Substitutions in a minibinder against coproporphyrinogen III oxidase

The target is coproporphyrinogen III oxidase from Enterococcus moraviensis.

Target sequence: MNQLFPLEKNNEMKGIYLALEHEFALFKSEKEIVFNKESRKSMIRIDDYFIIYTMDTLMWIPSYWENLEQKKMGINYYGTTLFNEEGTKKLLQLIVSWQQVFNNSPEKFDLSTEFIAEDGVFYKEKVEKKVLLSKLNNLENLCREALEQEMLLVHFGV

Starting binder sequence: LEILEVKNEDDGWSTVKIDVSEMELGSKGVLRVIVKNPKGRERVKRIRFTLISEEEAEKVEKAARKLPSVRAYVEGDILIIQVPAKILEATVER

Modelled complex:
Amino acid sequence: MNQLFPLEKNNEMKGIYLALEHEFALFKSEKEIVFNKESRKSMIRIDDYFIIYTMDTLMWIPSYWENLEQKKMGINYYGTTLFNEEGTKKLLQLIVSWQQVFNNSPEKFDLSTEFIAEDGVFYKEKVEKKVLLSKLNNLENLCREALEQEMLLVHFGV
Amino acid sequence: LEILEVKNEDDGWSTVKIDVSEMELGSKGVLRVIVKNPKGRERVKRIRFTLISEEEAEKVEKAARKLPSVRAYVEGDILIIQVPAKILEATVER
Repeated sequence: MNQLFPLEKNNEMKGIYLALEHEFALFKSEKEIVFNKESRKSMIRIDDYFIIYTMDTLMWIPSYWENLEQKKMGINYYGTTLFNEEGTKKLLQLIVSWQQVFNNSPEKFDLSTEFIAEDGVFYKEKVEKKVLLSKLNNLENLCREALEQEMLLVHFGV
Repeated sequence: LEILEVKNEDDGWSTVKIDVSEMELGSKGVLRVIVKNPKGRERVKRIRFTLISEEEAEKVEKAARKLPSVRAYVEGDILIIQVPAKILEATVER
């Protein structure tokens, strides 16, 4: 039976949690980038919480936003980021370093991502070490493949 | 899971309504949409969602930074997801 006051407290007491993912893929050149492609070949996904947690370090990496016209730094969070050889080498080094950091973690842990000023605490993302390291290893391998095949590494934001 | 409606609004946003009446709290799903951004490029967007309690939703809302690329809420047994792009195709799965 619904509440006595259904407009206030009824079956609508459910909420939703969204988990966004960033995608990385390889293309031979800018002209060959497929934006609506569902191909899984050479494509990997990285959880948004990792991108947010490491954002300041990602901003150290030279990149291009949307096209190869002008050099930028870091991740185009809501759009497309292109990494040439220079950027891919730096991203590779950074991702390997983050893997080494997380090798020190427990098997399951909380990662503080955003500060909740009202409560004076951080939002805690629940992380499984093996899952995170597997995804970072996939990104490492994608970076190495891009360098070996002289391909463009492309990031698709959320 | 069943998509009840896909509507491309006049303000540049699009709405997807999903029947979640058979989902339990903690259950997960994935909405996959093909969208057309303002520059005319088509893109696949995957939106993973988890049905949670109102109490948990309040904590998530307080912690979440603004996400201008997606909005979502539940009204009764209907999950509403909105994106600032024209939706060309949508599918949902558990």

Every structure and every statement about binding below comes from computational prediction rather than measurement.

1. I34F+R48K. Binder I34, in strand 3, has no steady target contact; R48, in strand 4, forms a backbone hydrogen bond with target A19 and a salt bridge with target E21. Predicted binding is improved, and the variant becomes the parent sequence. K48 keeps both interactions, although it lies near the like charge of target K135, and F34 has no steady contact either. The contacts do not explain the gain, and neither substitution can be credited alone.

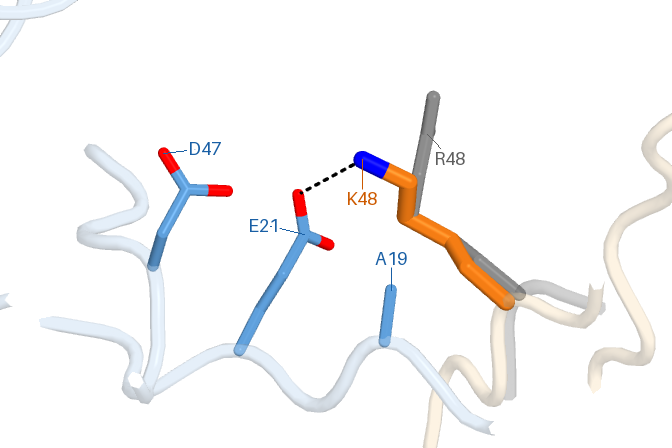
R48K beside target A19, E21 and D47, with the old side chain in gray, the new one in orange and target residues in blue. Throughout, dashed lines are the polar contacts of just the one model drawn; a bond that most other predictions lack is treated as absent in the text.

2. R46M+A64Y. In the binder's strand 4, R46 pairs with target E21 and rests against the like-charged target R45; in helix 1, the backbone of A64 hydrogen-bonds to target E114. The pair is predicted to diminish binding sharply and is discarded. No reliable complex is obtained, so the cause is uncertain: methionine cannot form the salt bridge, and tyrosine may be too large for an alanine site.

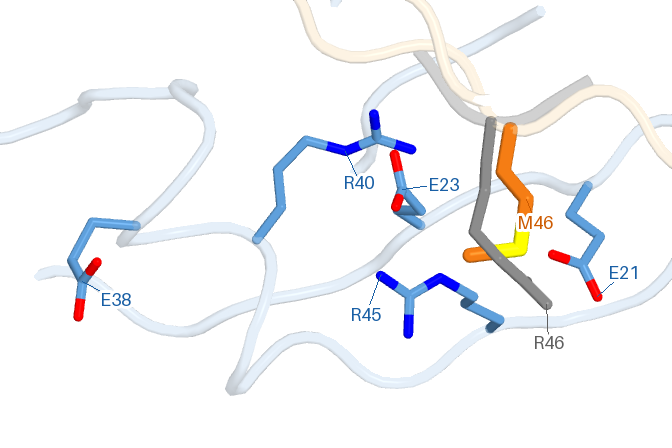
R46M with target E21, E23, E38, R40 and R45.

3. K66R. Binder K66, in the loop after helix 1, only grazes target Y78. This substitution is predicted to be helpful and joins the parent sequence. R66 packs against target Y77, while binder L67 and S69 take over from P68 in contacting target Y78; the salt bridge from binder K62 to target E118 is lost. The flat guanidinium group of arginine may suit this aromatic surface better than lysine's amine.

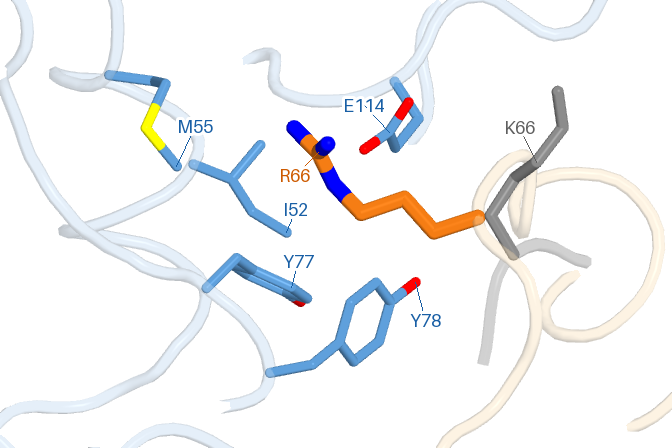
K66R among target I52, M55, Y77, Y78 and E114.

4. G29V+R41N. Binder G29, in strand 3, has no steady target contact. R41, in strand 4, lies against target F35 and engages target E66 through a salt bridge and a hydrogen bond to its backbone. The variant is far inferior by the score and is not kept. N41 still touches F35 but loses E66, and V29 gains no contact. The short, neutral asparagine may be responsible, or valine may strain the binder's fold where glycine fitted.

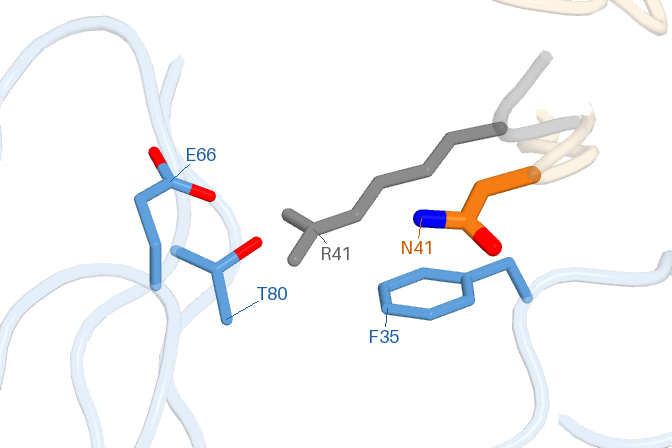
R41N near target F35, E66 and T80.

5. R43W. From strand 4 of the binder, R43 forms a salt bridge with target E23, packs against target F35 and F156, and hydrogen-bonds to the backbone of target G157. Predicted binding is greatly reduced, so arginine stays. W43 holds no steady contact with the target. Despite its aromatic walls, this site appears to need a flexible side chain with a charged, hydrogen-bonding tip.

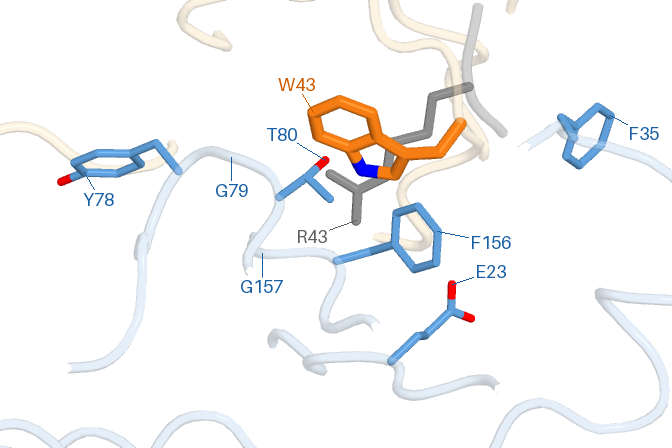
R43W with target E23, F35, Y78, G79, T80, F156 and G157.

6. R43L+R46W. Both binder arginines lie in strand 4, R43 reaching target E23, F35, F156 and G157, and R46 reaching target E21 and R45. The combination is predicted to be very harmful and is dropped. The binder cannot be placed on the target with confidence. Hydrophobic residues can replace neither salt bridge, an explanation consistent with variants 2 and 5, although the share of each substitution is unknown.

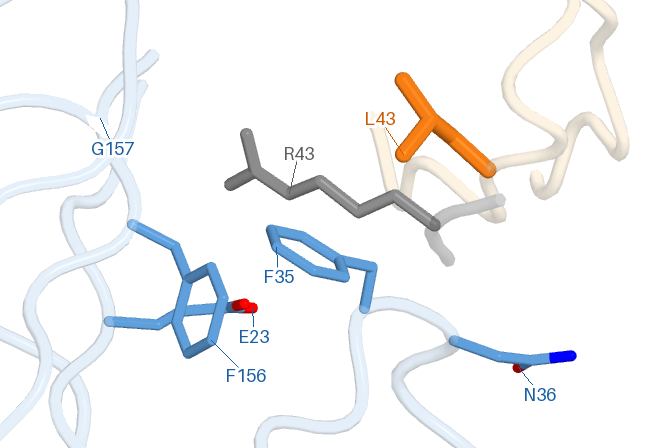
R43L with target E23, F35, N36, F156 and G157.

7. I47N+D77E. Binder I47, in strand 4, brushes target L18, and the loop residue D77 forms a salt bridge with target K14. Predicted binding is reduced, and the parent sequence stands. E77 preserves the salt bridge, whereas N47 has no steady target contact. Asparagine is more polar than isoleucine and a poorer strand former, so it may weaken local packing, but a cost from the longer acid is not excluded.

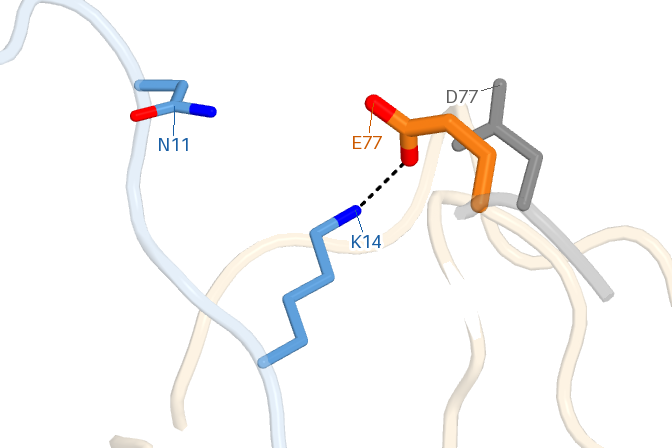
D77E beside target N11 and K14.

8. A57G+P68K. In the binder, A57 of helix 1 packs against target G15, while P68, in the following loop, has no steady target contact. Together the substitutions are predicted to boost binding, and both are carried forward. G57 only skims G15. K68 packs against target Y78 and hydrogen-bonds to it through the backbone, as binder L67 did before, and binder K62 regains target E118. Removing proline frees a backbone amide and may let the loop settle, though glycine could also contribute.

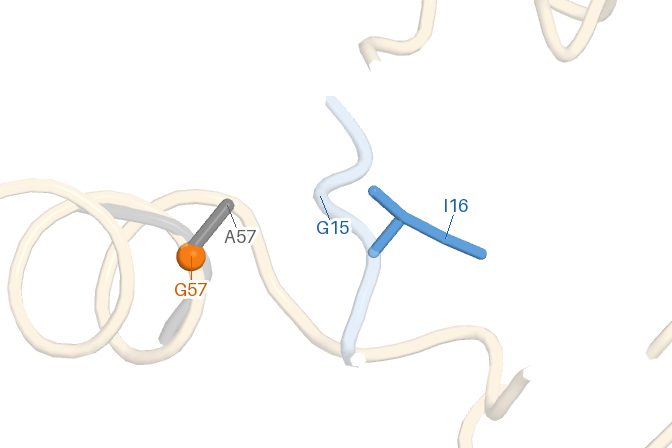
A57G next to target G15 and I16.

9. I52V+V60A. Binder I52, in strand 4, shares a backbone hydrogen bond with target G15 and packs against target G15, I16 and Y17; V60, in helix 1, touches target Y17 and Y123. This variant is superior by the score and becomes the parent sequence. V52 gives up only Y17, and A60 retains both tyrosines. Binder K59 now reaches target Y123, while binder R65 moves from target E114 to E118 and R66 pairs with E114. The smaller side chains may let the helix reseat slightly.

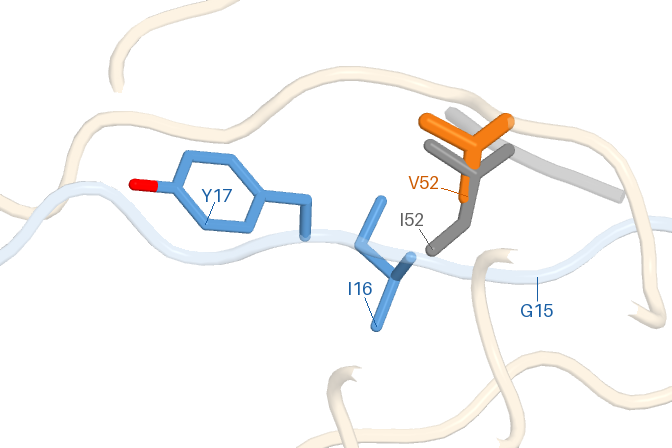
I52V against target G15, I16 and Y17.

10. M23K+K48E. The binder loop residue M23 has marginal contact with target K14; K48, in strand 4, bonds to the backbone of target A19 and pairs with target E21, close to target K135. Predicted binding is essentially unchanged, and neither substitution is adopted. K23 remains marginal. E48 keeps the backbone bond but faces the like charge of E21. With an acid and a base both nearby, the side-chain charge here may matter less than the backbone pairing.

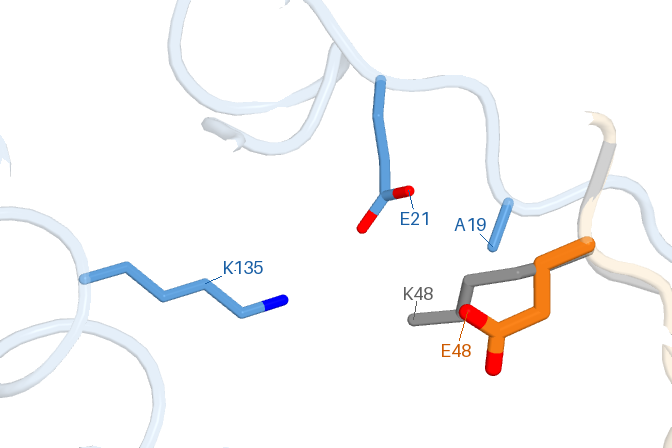
K48E with target A19, E21 and K135.

11. E54D+A60E. In the binder's helix 1, E54 packs against target M13 and shares a backbone hydrogen bond with it, and A60 meets target Y17 and Y123. The variant is predicted to diminish binding and is set aside. D54 keeps the M13 contacts, and E60 adds a hydrogen bond to Y123, but binder K59 loses Y123 and binder A63 loses target E114 and I116. A charge among the tyrosines may displace the helix; the shorter aspartate could also play a part.

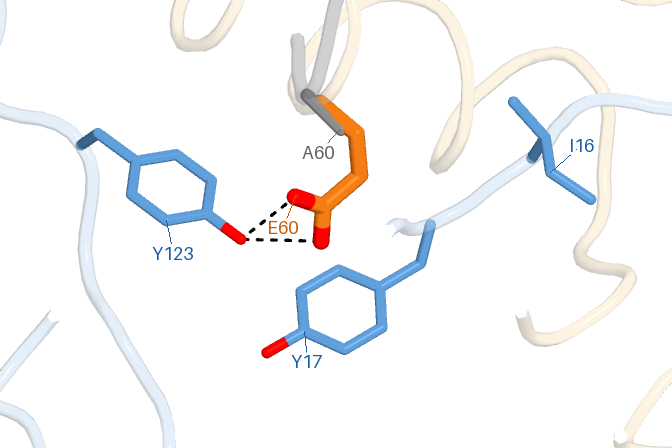
A60E with target I16, Y17 and Y123.

12. F34L+K62R. Binder F34, in strand 3, lightly touches target N36. K62, in helix 1, packs against target I116 and E118 and forms salt bridges with target E118 and D119. The pair is predicted to be harmless but brings no gain, so the parent sequence is retained. L34 stays peripheral, and R62 keeps the packing and the D119 bridge, losing that with E118. Either basic residue seems adequate for this acidic loop.

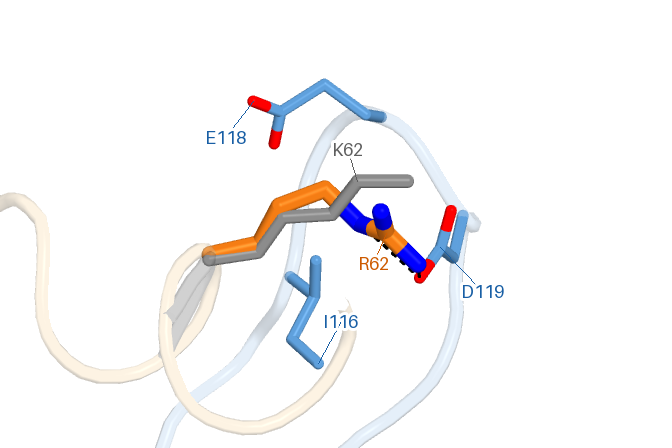
K62R beside target I116, E118 and D119.

13. V44P+G57A. Binder V44, in strand 4, packs against target K37, and G57, in helix 1, skims target G15 and I16. Predicted binding is much reduced, and the variant is rejected. P44 contacts target F35, M43 and F156 instead, neighboring binder residues change partners, and A57 rests on G15 while binder A60 loses target Y123. Proline probably distorts the strand. Alanine was present at position 57 in earlier parent sequences, making it the less likely source of so large a loss.

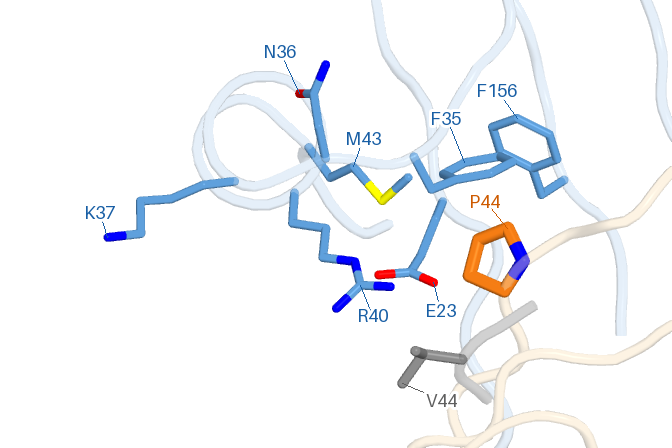
V44P with target E23, F35, N36, K37, R40, M43 and F156.

14. R41I+S69L. Binder R41, in strand 4, rests on target F35; the loop residue S69 packs against target Y78 and hydrogen-bonds to the backbone of target V158. By the score the variant is markedly inferior, and it is not carried forward. I41 keeps F35. L69 touches target Y77, Y78 and V158 but loses the hydrogen bond, and binder K68 loses its own to Y78. Leucine may crowd the loop, although variant 4 also lacked R41 and fared similarly.

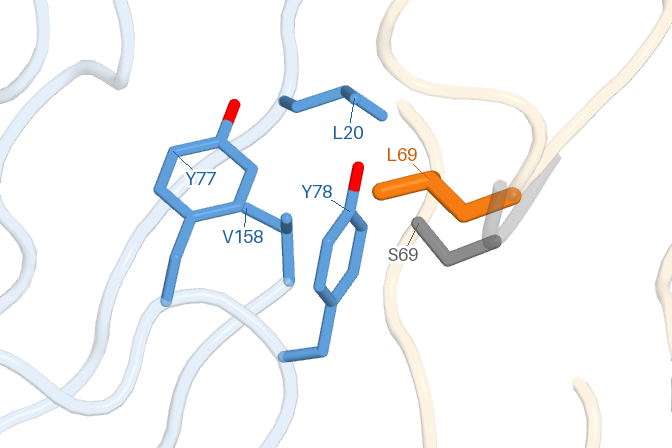
S69L among target L20, Y77, Y78 and V158.

15. G76V. Binder G76 lies in the loop between strands 5 and 6, just within reach of target K14. The substitution is predicted to be severely harmful, and glycine is retained. No dependable binding mode emerges. Glycine permits backbone angles that are unfavorable for valine, so the likely cause is a disturbed turn, which would otherwise position binder V74 and D77 at K14.

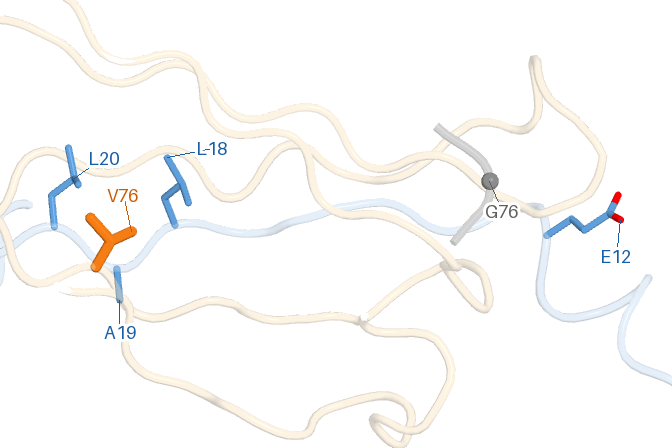
G76V, with the variant superimposed on the parent's pose, and target E12, L18, A19 and L20.

16. E42P+L67W. Binder E42, in strand 4, shares a backbone hydrogen bond with target N36, and the loop residue L67 packs against target L20 and Y77. Predicted binding is about unchanged, so the parent sequence stays. P42 loses the bond and only grazes target F35. W67 extends its packing to target L18 and D48 and hydrogen-bonds to D48 and Y77, while binder R66 loses its salt bridge with target E114. The site evidently has room for tryptophan, and gains and losses may cancel.

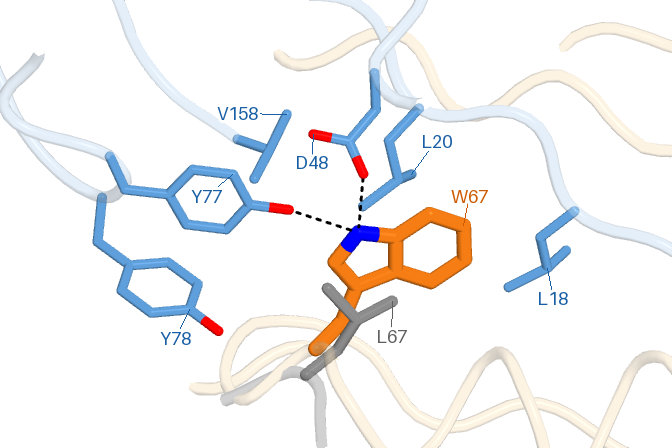
L67W with target L18, L20, D48, Y77, Y78 and V158.

17. K48R+R66K. Binder K48, in strand 4, engages target A19 and E21. The loop residue R66 now forms salt bridges with target D48 and E114, packs against target I52 and hydrogen-bonds to target Y77. These reversions are predicted to be harmless, without benefit, and are not adopted. R48 reproduces the lysine's contacts, while K66 keeps only the E114 bridge. The advantage of arginine in variant 3 may therefore depend on the surrounding sequence, or be offset here by R48.

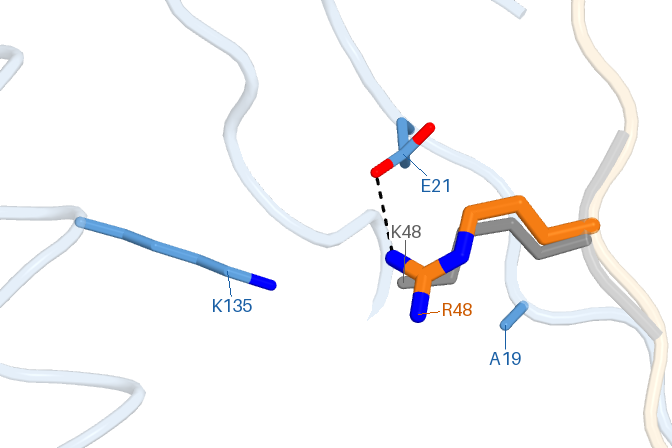
K48R beside target A19, E21 and K135.

18. R32N+A60Y. Binder R32, in strand 3, has no steady target contact, and A60, in helix 1, packs against target Y17 and Y123. The score is about level with that of the parent sequence, which is kept. N32 hydrogen-bonds to target R40, and Y60 adds target L18 to its contacts, but binder R41 loses target F35 and binder E54 loses its backbone bond with target M13. Position 60 can apparently accept bulk, suggesting that any penalty from glutamate in variant 11 reflects charge more than size.

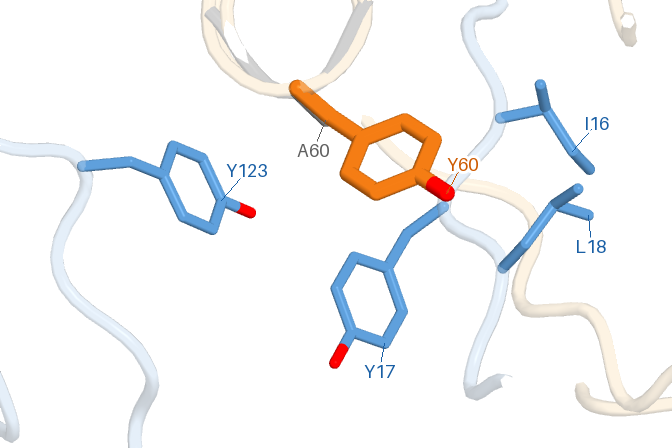
A60Y with target I16, Y17, L18 and Y123.

The best design is variant 9, which carries I34F+R48K+I52V+A57G+V60A+K66R+P68K. It is far superior to the starting binder by the score, and its interface is predicted with confidence.

Final binder sequence: LEILEVKNEDDGWSTVKIDVSEMELGSKGVLRVFVKNPKGRERVKRIKFTLVSEEEGEKAEKAARRLKSVRAYVEGDILIIQVPAKILEATVER

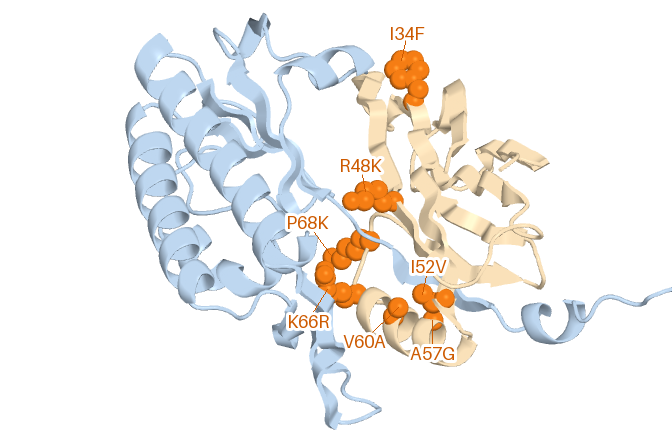
The final complex, with the target in pale blue, the binder in pale orange and side chains that differ from the start as orange spheres.

The predictions favor a binder that pairs its backbone with the target's N-terminal strand: binder positions 48, 50, 52 and 54 bond to target A19, Y17, G15 and M13, and binder F49, V70, A72 and L79 cover target I16, L18 and L20. Position 48 tolerates either charge. The clearest side-chain preference is for arginine at binder position 43, which serves target E23, F156 and G157. Binder R41 and R46 also appear worth keeping, although they were only replaced alongside other substitutions.

In the binder's helix, the predictions favor an uncharged residue at position 60, for which alanine suffices, against target Y17 and Y123, and a basic residue at 62 for target E118 and D119. In the following loop they favor a hydrophobic residue at 67, lysine over proline at 68 and a small hydrogen-bonding residue at 69, all facing target Y77 or Y78. Position 66 suits a basic residue directed at target E114, with arginine preferred in one background.

The predictions most directly disfavor tryptophan at binder position 43 and valine at 76. On the weaker evidence of paired substitutions, they also disfavor hydrophobic residues at 46, proline at 44, asparagine at 47, an acid at 60 and leucine at 69. Added bulk brings no predicted gain merely by touching more of the target.